Mutations in a nanobody designed against a GDSL esterase/lipase

The target was a GDSL esterase/lipase from Glycine subgen. Soja.

Target sequence: MESLVKQMSVNLKRLHSLGIKKVAVGLLQPIGCFPGLNVIFCRTNCIGLLNVISKDHNKMLLKAVQELNKEAAVKSVFITLDLYNSFLSAIETMQKKRAEKSTLMNPLQPCCEGNKLEDSCGSVDDEGSKKYSLCENPKLSFFWDTLHPSQNGWFAVYTILQSTLGQLIT

Starting nanobody, numbered sequentially along the chain: EVKLVESGGGLVQPGGSLRLSCAASGSTRIGLLMGWYRQTPGKQRDLVADILSSGYTLYGDSVKGRFTISRDNTKNTVYLQMNSLKPEDTAVYYCYGILGLVRAYWGQGTQVTVSS

Folding the sequences together gives this model.
């Protein structure tokens, strides 16, 4: 984690030195919520101890961004996108709504998933038969596959981040 | 093929102790997260304890102070020392592991029964 943040800082300095005036720096999302890791709990909750890894990374990254902005002598060259809290907030909102209306899709369930542990979304066998399954309504999913948000998932996250994203154009 | 193999379950009297072991075999990846959940019939699995490869631990409230999780990274093995056992600790104890960031695995479970 520490060496990754140091390398990111070097790369961010390089971007600024090339004349880029605003840079968005994504915080690490809550990795304990990834469906590929969360399958072992029937996707009822995120794995809290894995989210500690995300929090520790983000603490170091936020500190590094603060120092980079001091060195740049210009306020807010590097703007952090809080993917950690925005993902959690979006997921918790969908979980709360699902608790009130059980027909809603579980946000931790991916829409596309391999039939076996070793199979991937989109994979086929030698006869061309699908080795994966799709959910009934992809537009209601939060995760498209075991790692990636769906279009709906990203929309929910970006809605939470709108004011932060506005800072990049000022 | 990756397997998580539990051992150490059994029957014990109230106030007794047991030590559970779980070894990951068939993988060269270190267990990023390993731990234990337990399940009584008709209920969801509850966190008992988990541990990161770094040594960070998390305990369920009902076992804090009585159970200790530890690991041997060279053997990719996690241990659960269960002291001061109560009848309420009776359950099937499942090992789980996340080996690298690839996927998660469950063991088949080991029965722990705390009864006179």
């Amino acid at each position: 984690m520490e060496s990754l943040v140091k390398q990111m800082s070097v790369n961010l300095k390089r971007l600024h030195s090339l004349g880029i005036k605003k840079v968005a720096v994504g915080l690490l999302q809550p990795i304990g919520c990834f469906p590929g890791l969360n399958v072992i709990f029937c996707r009822t909750n995120c794995i809290g101890l894995l989210n500690v890894i995300s929090k520790d990374h983000n603490k170091m990254l936020l500190k590094a961004v603060q120092e980079l902005n001091k060195e740049a002598a210009v306020k807010s060259v590097f703007i952090t996108l809080d993917l950690y809290n925005s993902f959690l907030s979006a997921i918790e909102t969908m979980q709360k709504k699902r608790a009130e209306k059980s027909t809603l899709m579980n946000p931790l369930q991916p829409c596309c998933e391999g039939n076996k542990l070793e199979d991937s979304c989109g994979s086929v066998d030698d006869e061309g038969s699908k080795k994966y399954s799709l959910c009934e309504n992809p537009k209601l999913s939060f995760f498209w596959d075991t790692l990636h948000p769906s279009q709906n998932g990203w929309f929910a996250v970006y809605t939470i981040l709108q004011s932060t994203l506005g800072q990049l154009i000022t | 093929e990756v397997k998580l193999v539990e051992s150490g379950g059994g029957l014990v009297q109230p106030g007794g102790s047991l030590r559970l072991s779980c070894a990951a075999s068939g993988s060269t990846r270190i267990g990023l997260l390993m731990g234990w959940y337990r399940q009584t019939p008709g209920k969801q699995r509850d966190l008992v304890a988990d541990i990161l490869s770094s040594g960070y631990t998390l305990y369920g409230d009902s076992v804090k102070g009585r159970f200790t999780i530890s690991r041997d990274n060279t053997k990719n093995t996690v241990y659960l020392q269960m002291n001061s056992l109560k009848p309420e600790d009776t359950a099937v104890y499942y090992c789980y592991g996340i080996l690298g960031l690839v996927r998660a695995y469950w063991g088949q479970g080991t029965q722990v029964t705390v009864s006179s």

All structures and binding outcomes described here were computed, and none was tested by experiment.

(1) Mutating Arg103 to Leu, in the binder's CDR3, was predicted to be harmless but brought no gain. It replaced a positive charge with a hydrophobic side chain. Neither design could be placed reliably on the target, so no contacts explained the result, and the starting design remained the running best.

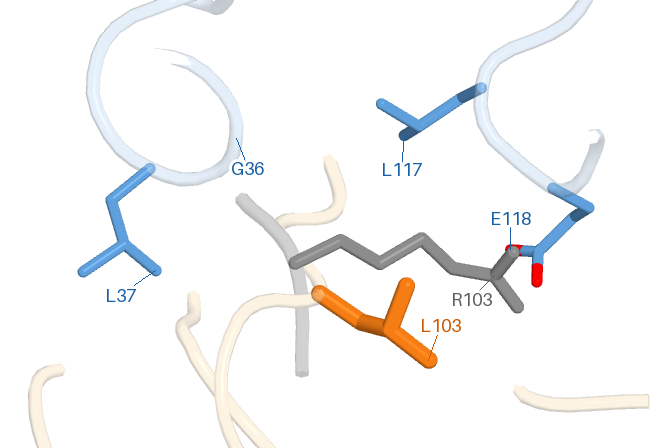
Binder Arg103 to Leu, with the old side chain in gray, the new one in orange, and target Gly36, Leu37, Leu117 and Glu118 in blue. These views use one predicted model apiece and draw its polar contacts as dashes; the text follows the consensus of the predictions, so the two can differ.

(2) A variant combining Leu33 to Val in CDR1, Leu58 to Ile in CDR2 and Tyr105 to Gln in CDR3 was expected to be a weaker binder. It shortened one aliphatic side chain, moved the branch point of another and removed an aromatic ring. Its binding mode was uncertain, and no single mutation could be blamed.

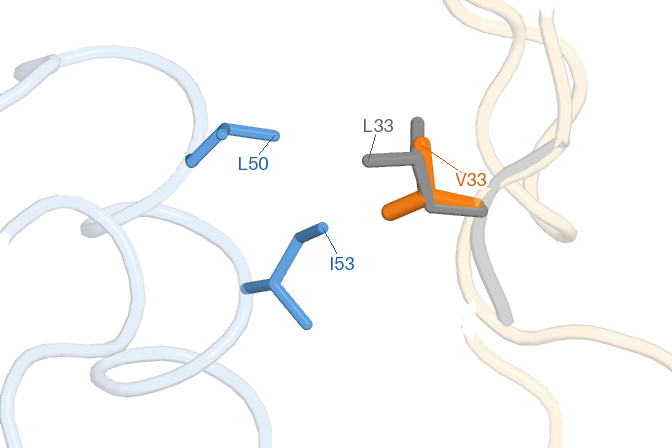
Binder Leu33 to Val with target Leu50 and Ile53, the old binder overlaid on the new pose.

(3) Leu32 to Phe in CDR1, with Ile98 to Arg and Ala104 to Pro in CDR3, was predicted to be harmful. The mutations added bulk, a charge and a backbone constraint at once. Any of these might have mattered, but the modelled complex was too doubtful to distinguish them.

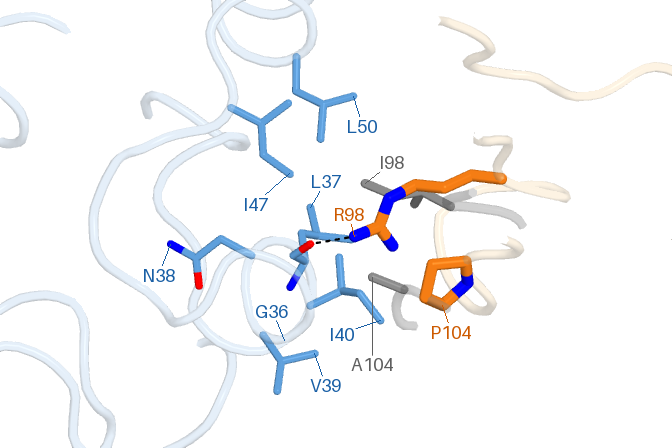
Binder Ile98 to Arg and Ala104 to Pro, with target Gly36 through Ile40, Ile47 and Leu50.

(4) Changing Leu101 to Val in CDR3 left predicted binding about the same. The side chain stayed hydrophobic while losing one carbon, and the nanobody still had no dependable placement. The mutation was not kept.

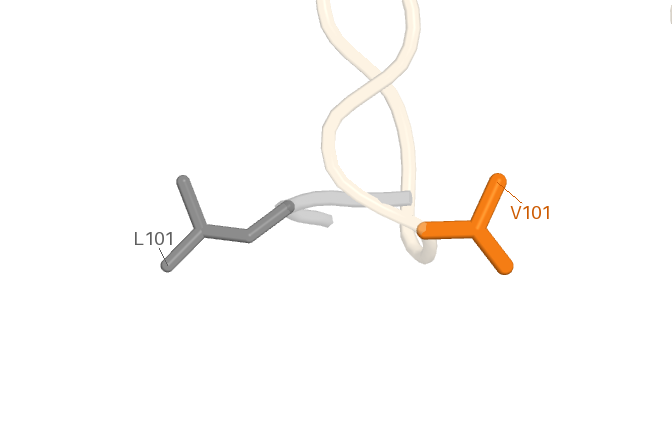
Binder Leu101 to Val, the old binder overlaid on the new pose, with no target residue near enough to draw.

(5) With Leu52 to Phe in CDR2, the nanobody was expected to be a weaker binder. A large, rigid ring may have suited this position less well than leucine, although there were no trustworthy contacts to support that inference.

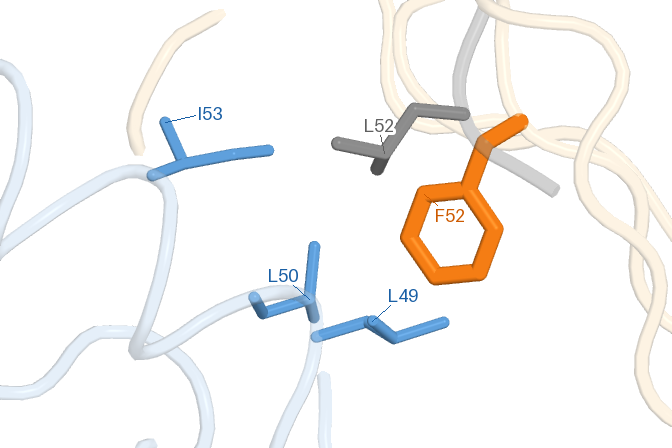
Binder Leu52 to Phe with target Leu49, Leu50 and Ile53.

(6) Tyr56 to Leu in CDR2, together with Tyr96 to Lys and Arg103 to Gln in CDR3, was predicted to be harmful. The variant gave up two aromatic rings and relocated a positive charge. Its position on the target was unresolved, which left the cause open.

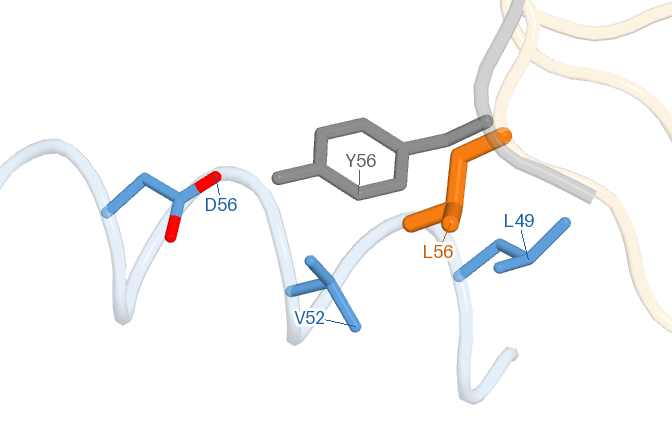
Binder Tyr56 to Leu with target Leu49, Val52 and Asp56.

(7) Three CDR3 mutations, Tyr96 to Arg, Ile98 to Val and Leu101 to Tyr, were expected to give a weaker binder. They placed a charge at the base of the loop, trimmed a nearby side chain and added a ring farther along. No reliable interface explained the decline, and the starting design was still the running best.

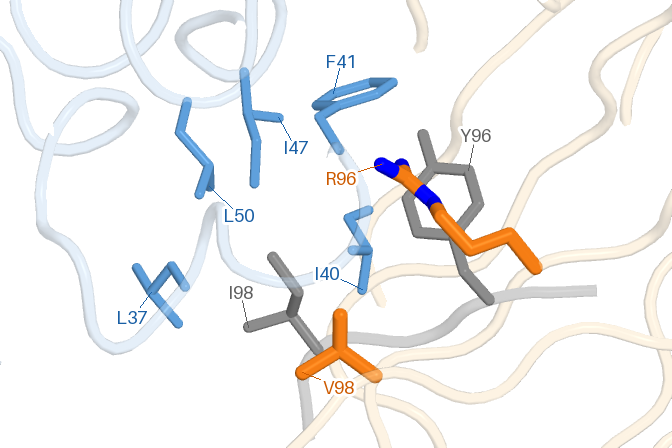
Binder Tyr96 to Arg and Ile98 to Val, with target Leu37, Ile40, Phe41, Ile47 and Leu50.

(8) With Leu58 to Asn in CDR2, the nanobody was expected to be a much stronger binder. A credible binding mode appeared for the first time, with Asn58 resting against Leu49 in a target helix. That contact hardly explained so large a gain, since a polar amide is not an obvious partner for leucine. Asparagine may instead have helped CDR2 settle into a suitable arrangement. This variant became the running best.

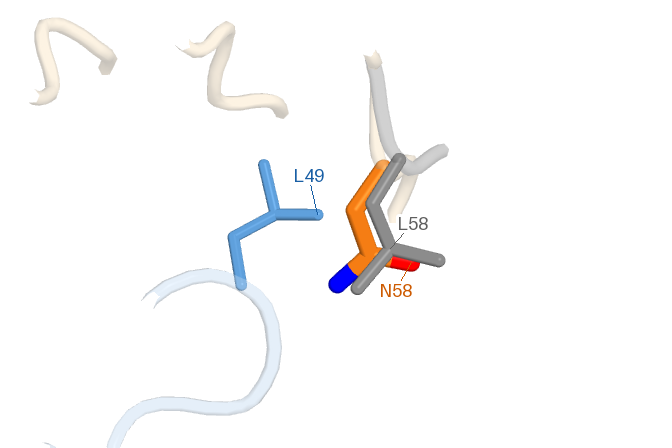
Binder Leu58 to Asn with target Leu49.

(9) Asp50 to Pro and Leu52 to Gly in CDR2, with Leu101 to Arg in CDR3, were together predicted to be very harmful. Binder Asp50 had lain against target Leu49, and proline also reached target Leu50 and Ile53. However, glycine lost the hold of Leu52 on target Leu49 and Ile53, and arginine lost the faint contacts of Leu101 with target Ile31 and Leu37. The nanobody shifted: its Leu33 exchanged target Leu49 for Ile53, and its Leu47 met target Leu49 and Leu50, while its Leu32 and Arg45 left target Ile53 and Cys42, respectively. The new packing apparently did not make up for the old.

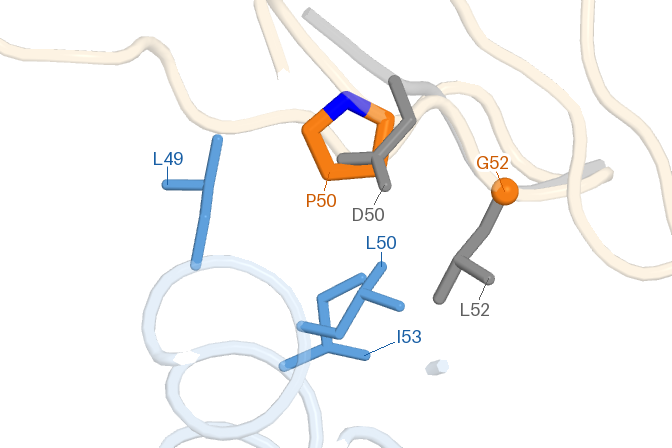
Binder Asp50 to Pro and Leu52 to Gly with target Leu49, Leu50 and Ile53, the old binder overlaid on the new pose.

(10) A variant carrying Leu32 to Ile, Leu52 to Val and Leu101 to Phe, one in each CDR, was expected to be a weaker binder. Residue 32 moved from target Ile53 to Leu50, valine kept target Leu49 and Ile53, and phenylalanine leaned on target Ile31, which leucine had only grazed. Binder Arg103 also gained target Leu117. In the framework, however, Tyr37 lost target Ile40, and Arg45 lost both its hydrogen bond to that residue's backbone and its contact with target Cys42. These losses plausibly outweighed the added loop contacts.

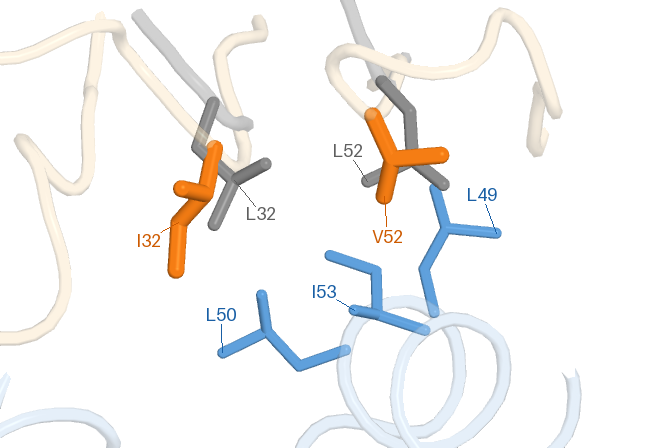
Binder Leu52 to Val and Leu32 to Ile, with target Leu49, Leu50 and Ile53.

(11) On its own, Tyr96 to Lys in CDR3 was predicted to be very harmful. The tyrosine had sat against target Ile40 and Phe41, and with lysine the nanobody could no longer be placed with confidence. A flexible, charged chain was probably a poor substitute for a ring beside these hydrophobic residues.

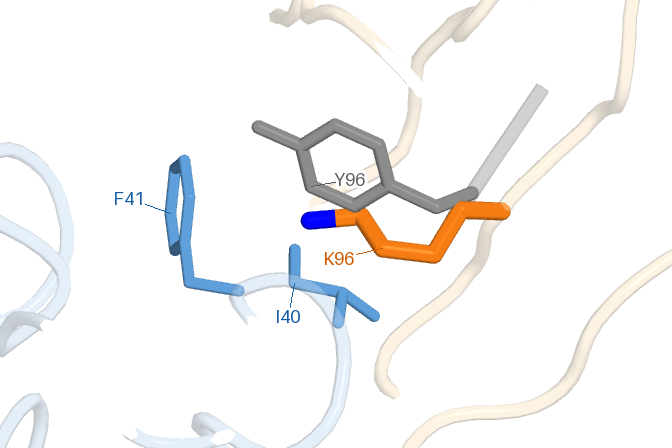
Binder Tyr96 to Lys with target Ile40 and Phe41.

(12) Shortening Leu101 to Ala in CDR3 was predicted to be harmless. Leucine had only brushed target Ile31 and Leu37, and alanine made no lasting contact, suggesting that this side chain contributed little. The running best kept its leucine.

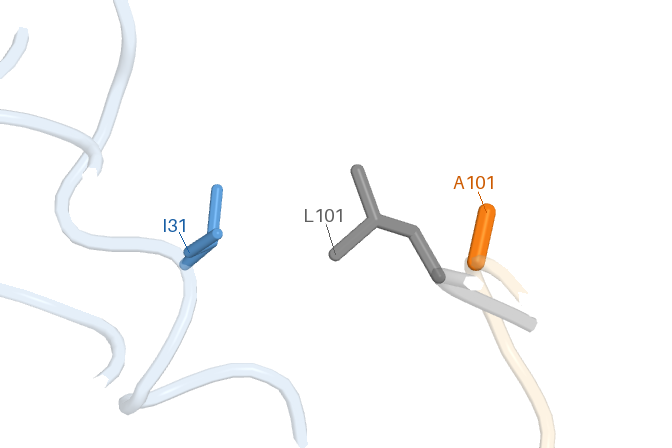
Binder Leu101 to Ala with target Ile31.

(13) The Gly100 to Asp variant, also in CDR3, was expected to bind about as well as the running best. Glycine had no persistent partner, and aspartate merely skimmed target Leu37. The charge was probably tolerated because it lay at the edge of the interface. It was not carried forward.

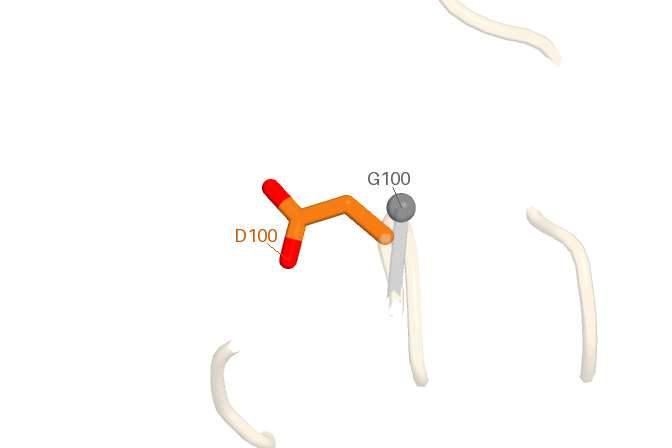
Binder Gly100 to Asp, with no target residue near enough to draw.

(14) Mutating Leu33 to Gly in CDR1 was expected to give a much weaker binder. Leucine had engaged target Leu49 and Leu50, whereas glycine held neither, and the nanobody moved. Binder Leu52, Tyr56 and Ile98 picked up target Val52, Leu49 and Leu50, respectively. Meanwhile binder Leu32 left target Ile53, and target Ile40 lost its contact with Tyr37 and its hydrogen bond from Arg45. Leu33 thus seemed to be a hydrophobic anchor that helped orient the whole binder.

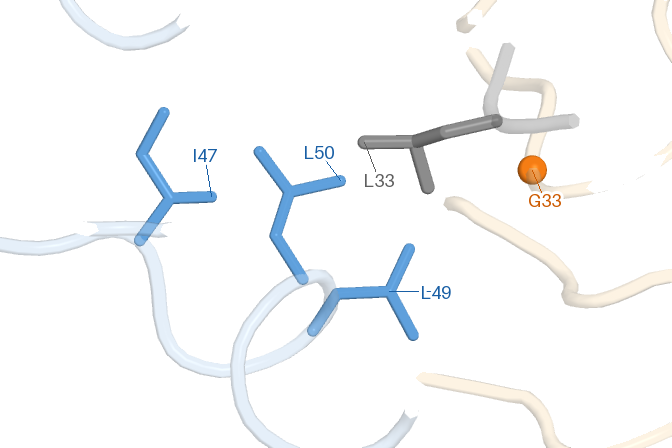
Binder Leu33 to Gly with target Ile47, Leu49 and Leu50.

(15) Tyr96 to Phe in CDR3 was predicted to be very harmful. The ring still lay against target Ile40 and Phe41, yet binder Tyr37 lost Ile40, and binder Arg45 lost its hydrogen bond to the Ile40 backbone and its contact with target Cys42. Only a hydroxyl had been removed, so hydrophobic packing alone could not explain the preference for tyrosine. The hydroxyl may have helped organize the neighbouring framework, although the contacts did not show how.

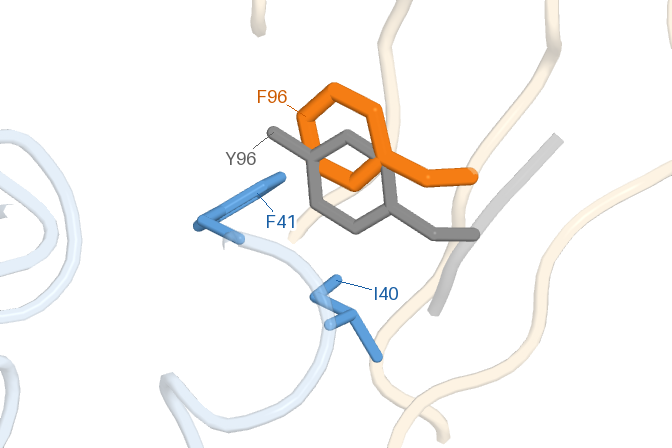
Binder Tyr96 to Phe with target Ile40 and Phe41.

(16) Combining Leu33 to Gly in CDR1 with Tyr96 to Ile and Leu101 to Ile in CDR3 was expected to produce a much weaker binder. No convincing placement remained. The variant removed the leucine that met target Leu49 and Leu50 and the tyrosine that met target Ile40 and Phe41. Earlier single mutations made these likelier causes than the change at the lightly engaged position 101.

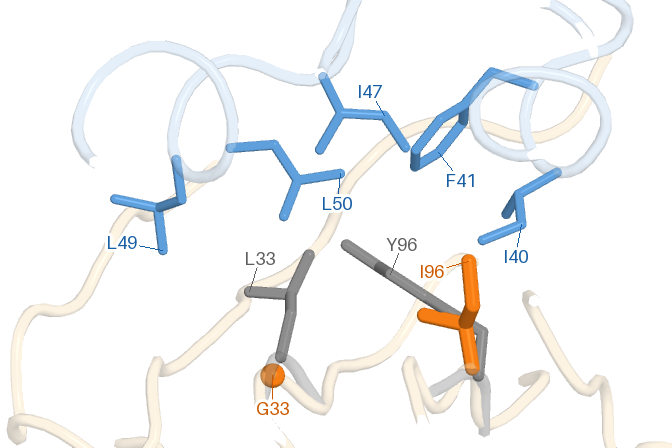
Binder Leu33 to Gly and Tyr96 to Ile with target Ile40, Phe41, Ile47, Leu49 and Leu50, the variant overlaid on the earlier design's pose.

(17) Tyr56 to Arg in CDR2, with Ile98 to Val and Val102 to Arg in CDR3, was predicted to be helpful. Arg56 preserved the contact with target Val52, presumably through its aliphatic stem, and Val98 preserved that with target Leu37. Where Val102 had grazed only Leu37, the longer arginine lightly touched target Gly36, Leu37, Thr146 and Leu147. A new hydrogen bond also joined the backbones of binder Ala104 and target Gly36. CDR3 may therefore have been seated better, but no one mutation could be credited. All three entered the running best.

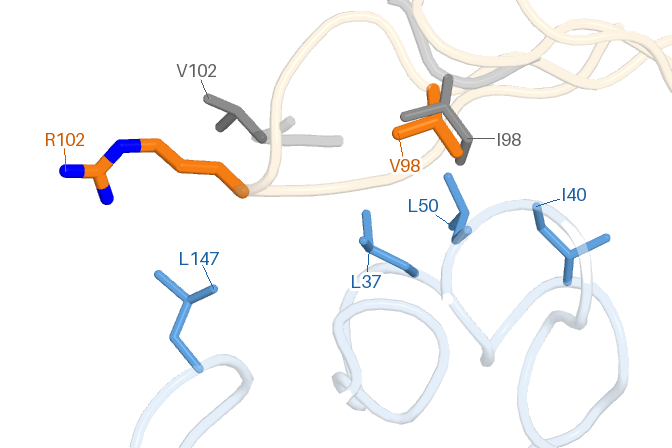
Binder Ile98 to Val and Val102 to Arg, with target Leu37, Ile40, Leu50 and Leu147.

The best design overall was variant 17, carrying Tyr56 to Arg, Leu58 to Asn, Ile98 to Val and Val102 to Arg. It was expected to be a much stronger binder than the starting nanobody, although its interface was predicted with only moderate confidence.

Final sequence: EVKLVESGGGLVQPGGSLRLSCAASGSTRIGLLMGWYRQTPGKQRDLVADILSSGRTNYGDSVKGRFTISRDNTKNTVYLQMNSLKPEDTAVYYCYGVLGLRRAYWGQGTQVTVSS

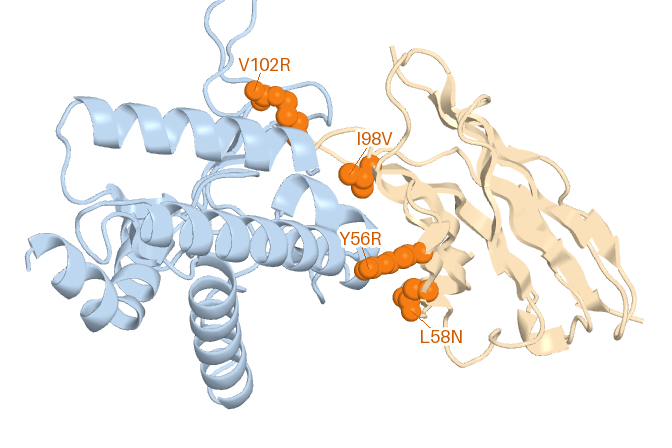
The whole final complex, with the target in pale blue, the binder in pale orange and the side chains that differ from the start as orange spheres.

The predictions favored a binder that covered two largely hydrophobic, helical patches on the target. The first, formed by target Leu49, Leu50, Val52 and Ile53, was met by the binder's leucines at 32, 33 and 52, together with Asp50, Arg56 and Asn58. Single mutations most clearly supported a substantial aliphatic side chain at 33 and asparagine over leucine at 58.

The second patch, around target Leu37, Val39, Ile40 and Phe41, favored tyrosine at binder position 96, where even phenylalanine fell far short, and accepted a branched aliphatic residue at 98. Framework Tyr37, Leu47 and Trp106 added hydrophobic packing, while Arg45 and the Ala104 backbone hydrogen-bonded to the target's main chain. Binder positions 100 and 101 were more forgiving, tolerating aspartate and alanine, respectively, and arginines at 56 and 102 were favored as a set with Val98.

The predictions argued against glycine at 33 and against replacing Tyr96. They also favored keeping Leu52, though most changes there came with other mutations. Extra hydrophobic contact in the loops brought no predicted benefit when binder Tyr37 and Arg45 lost their hold on target Ile40.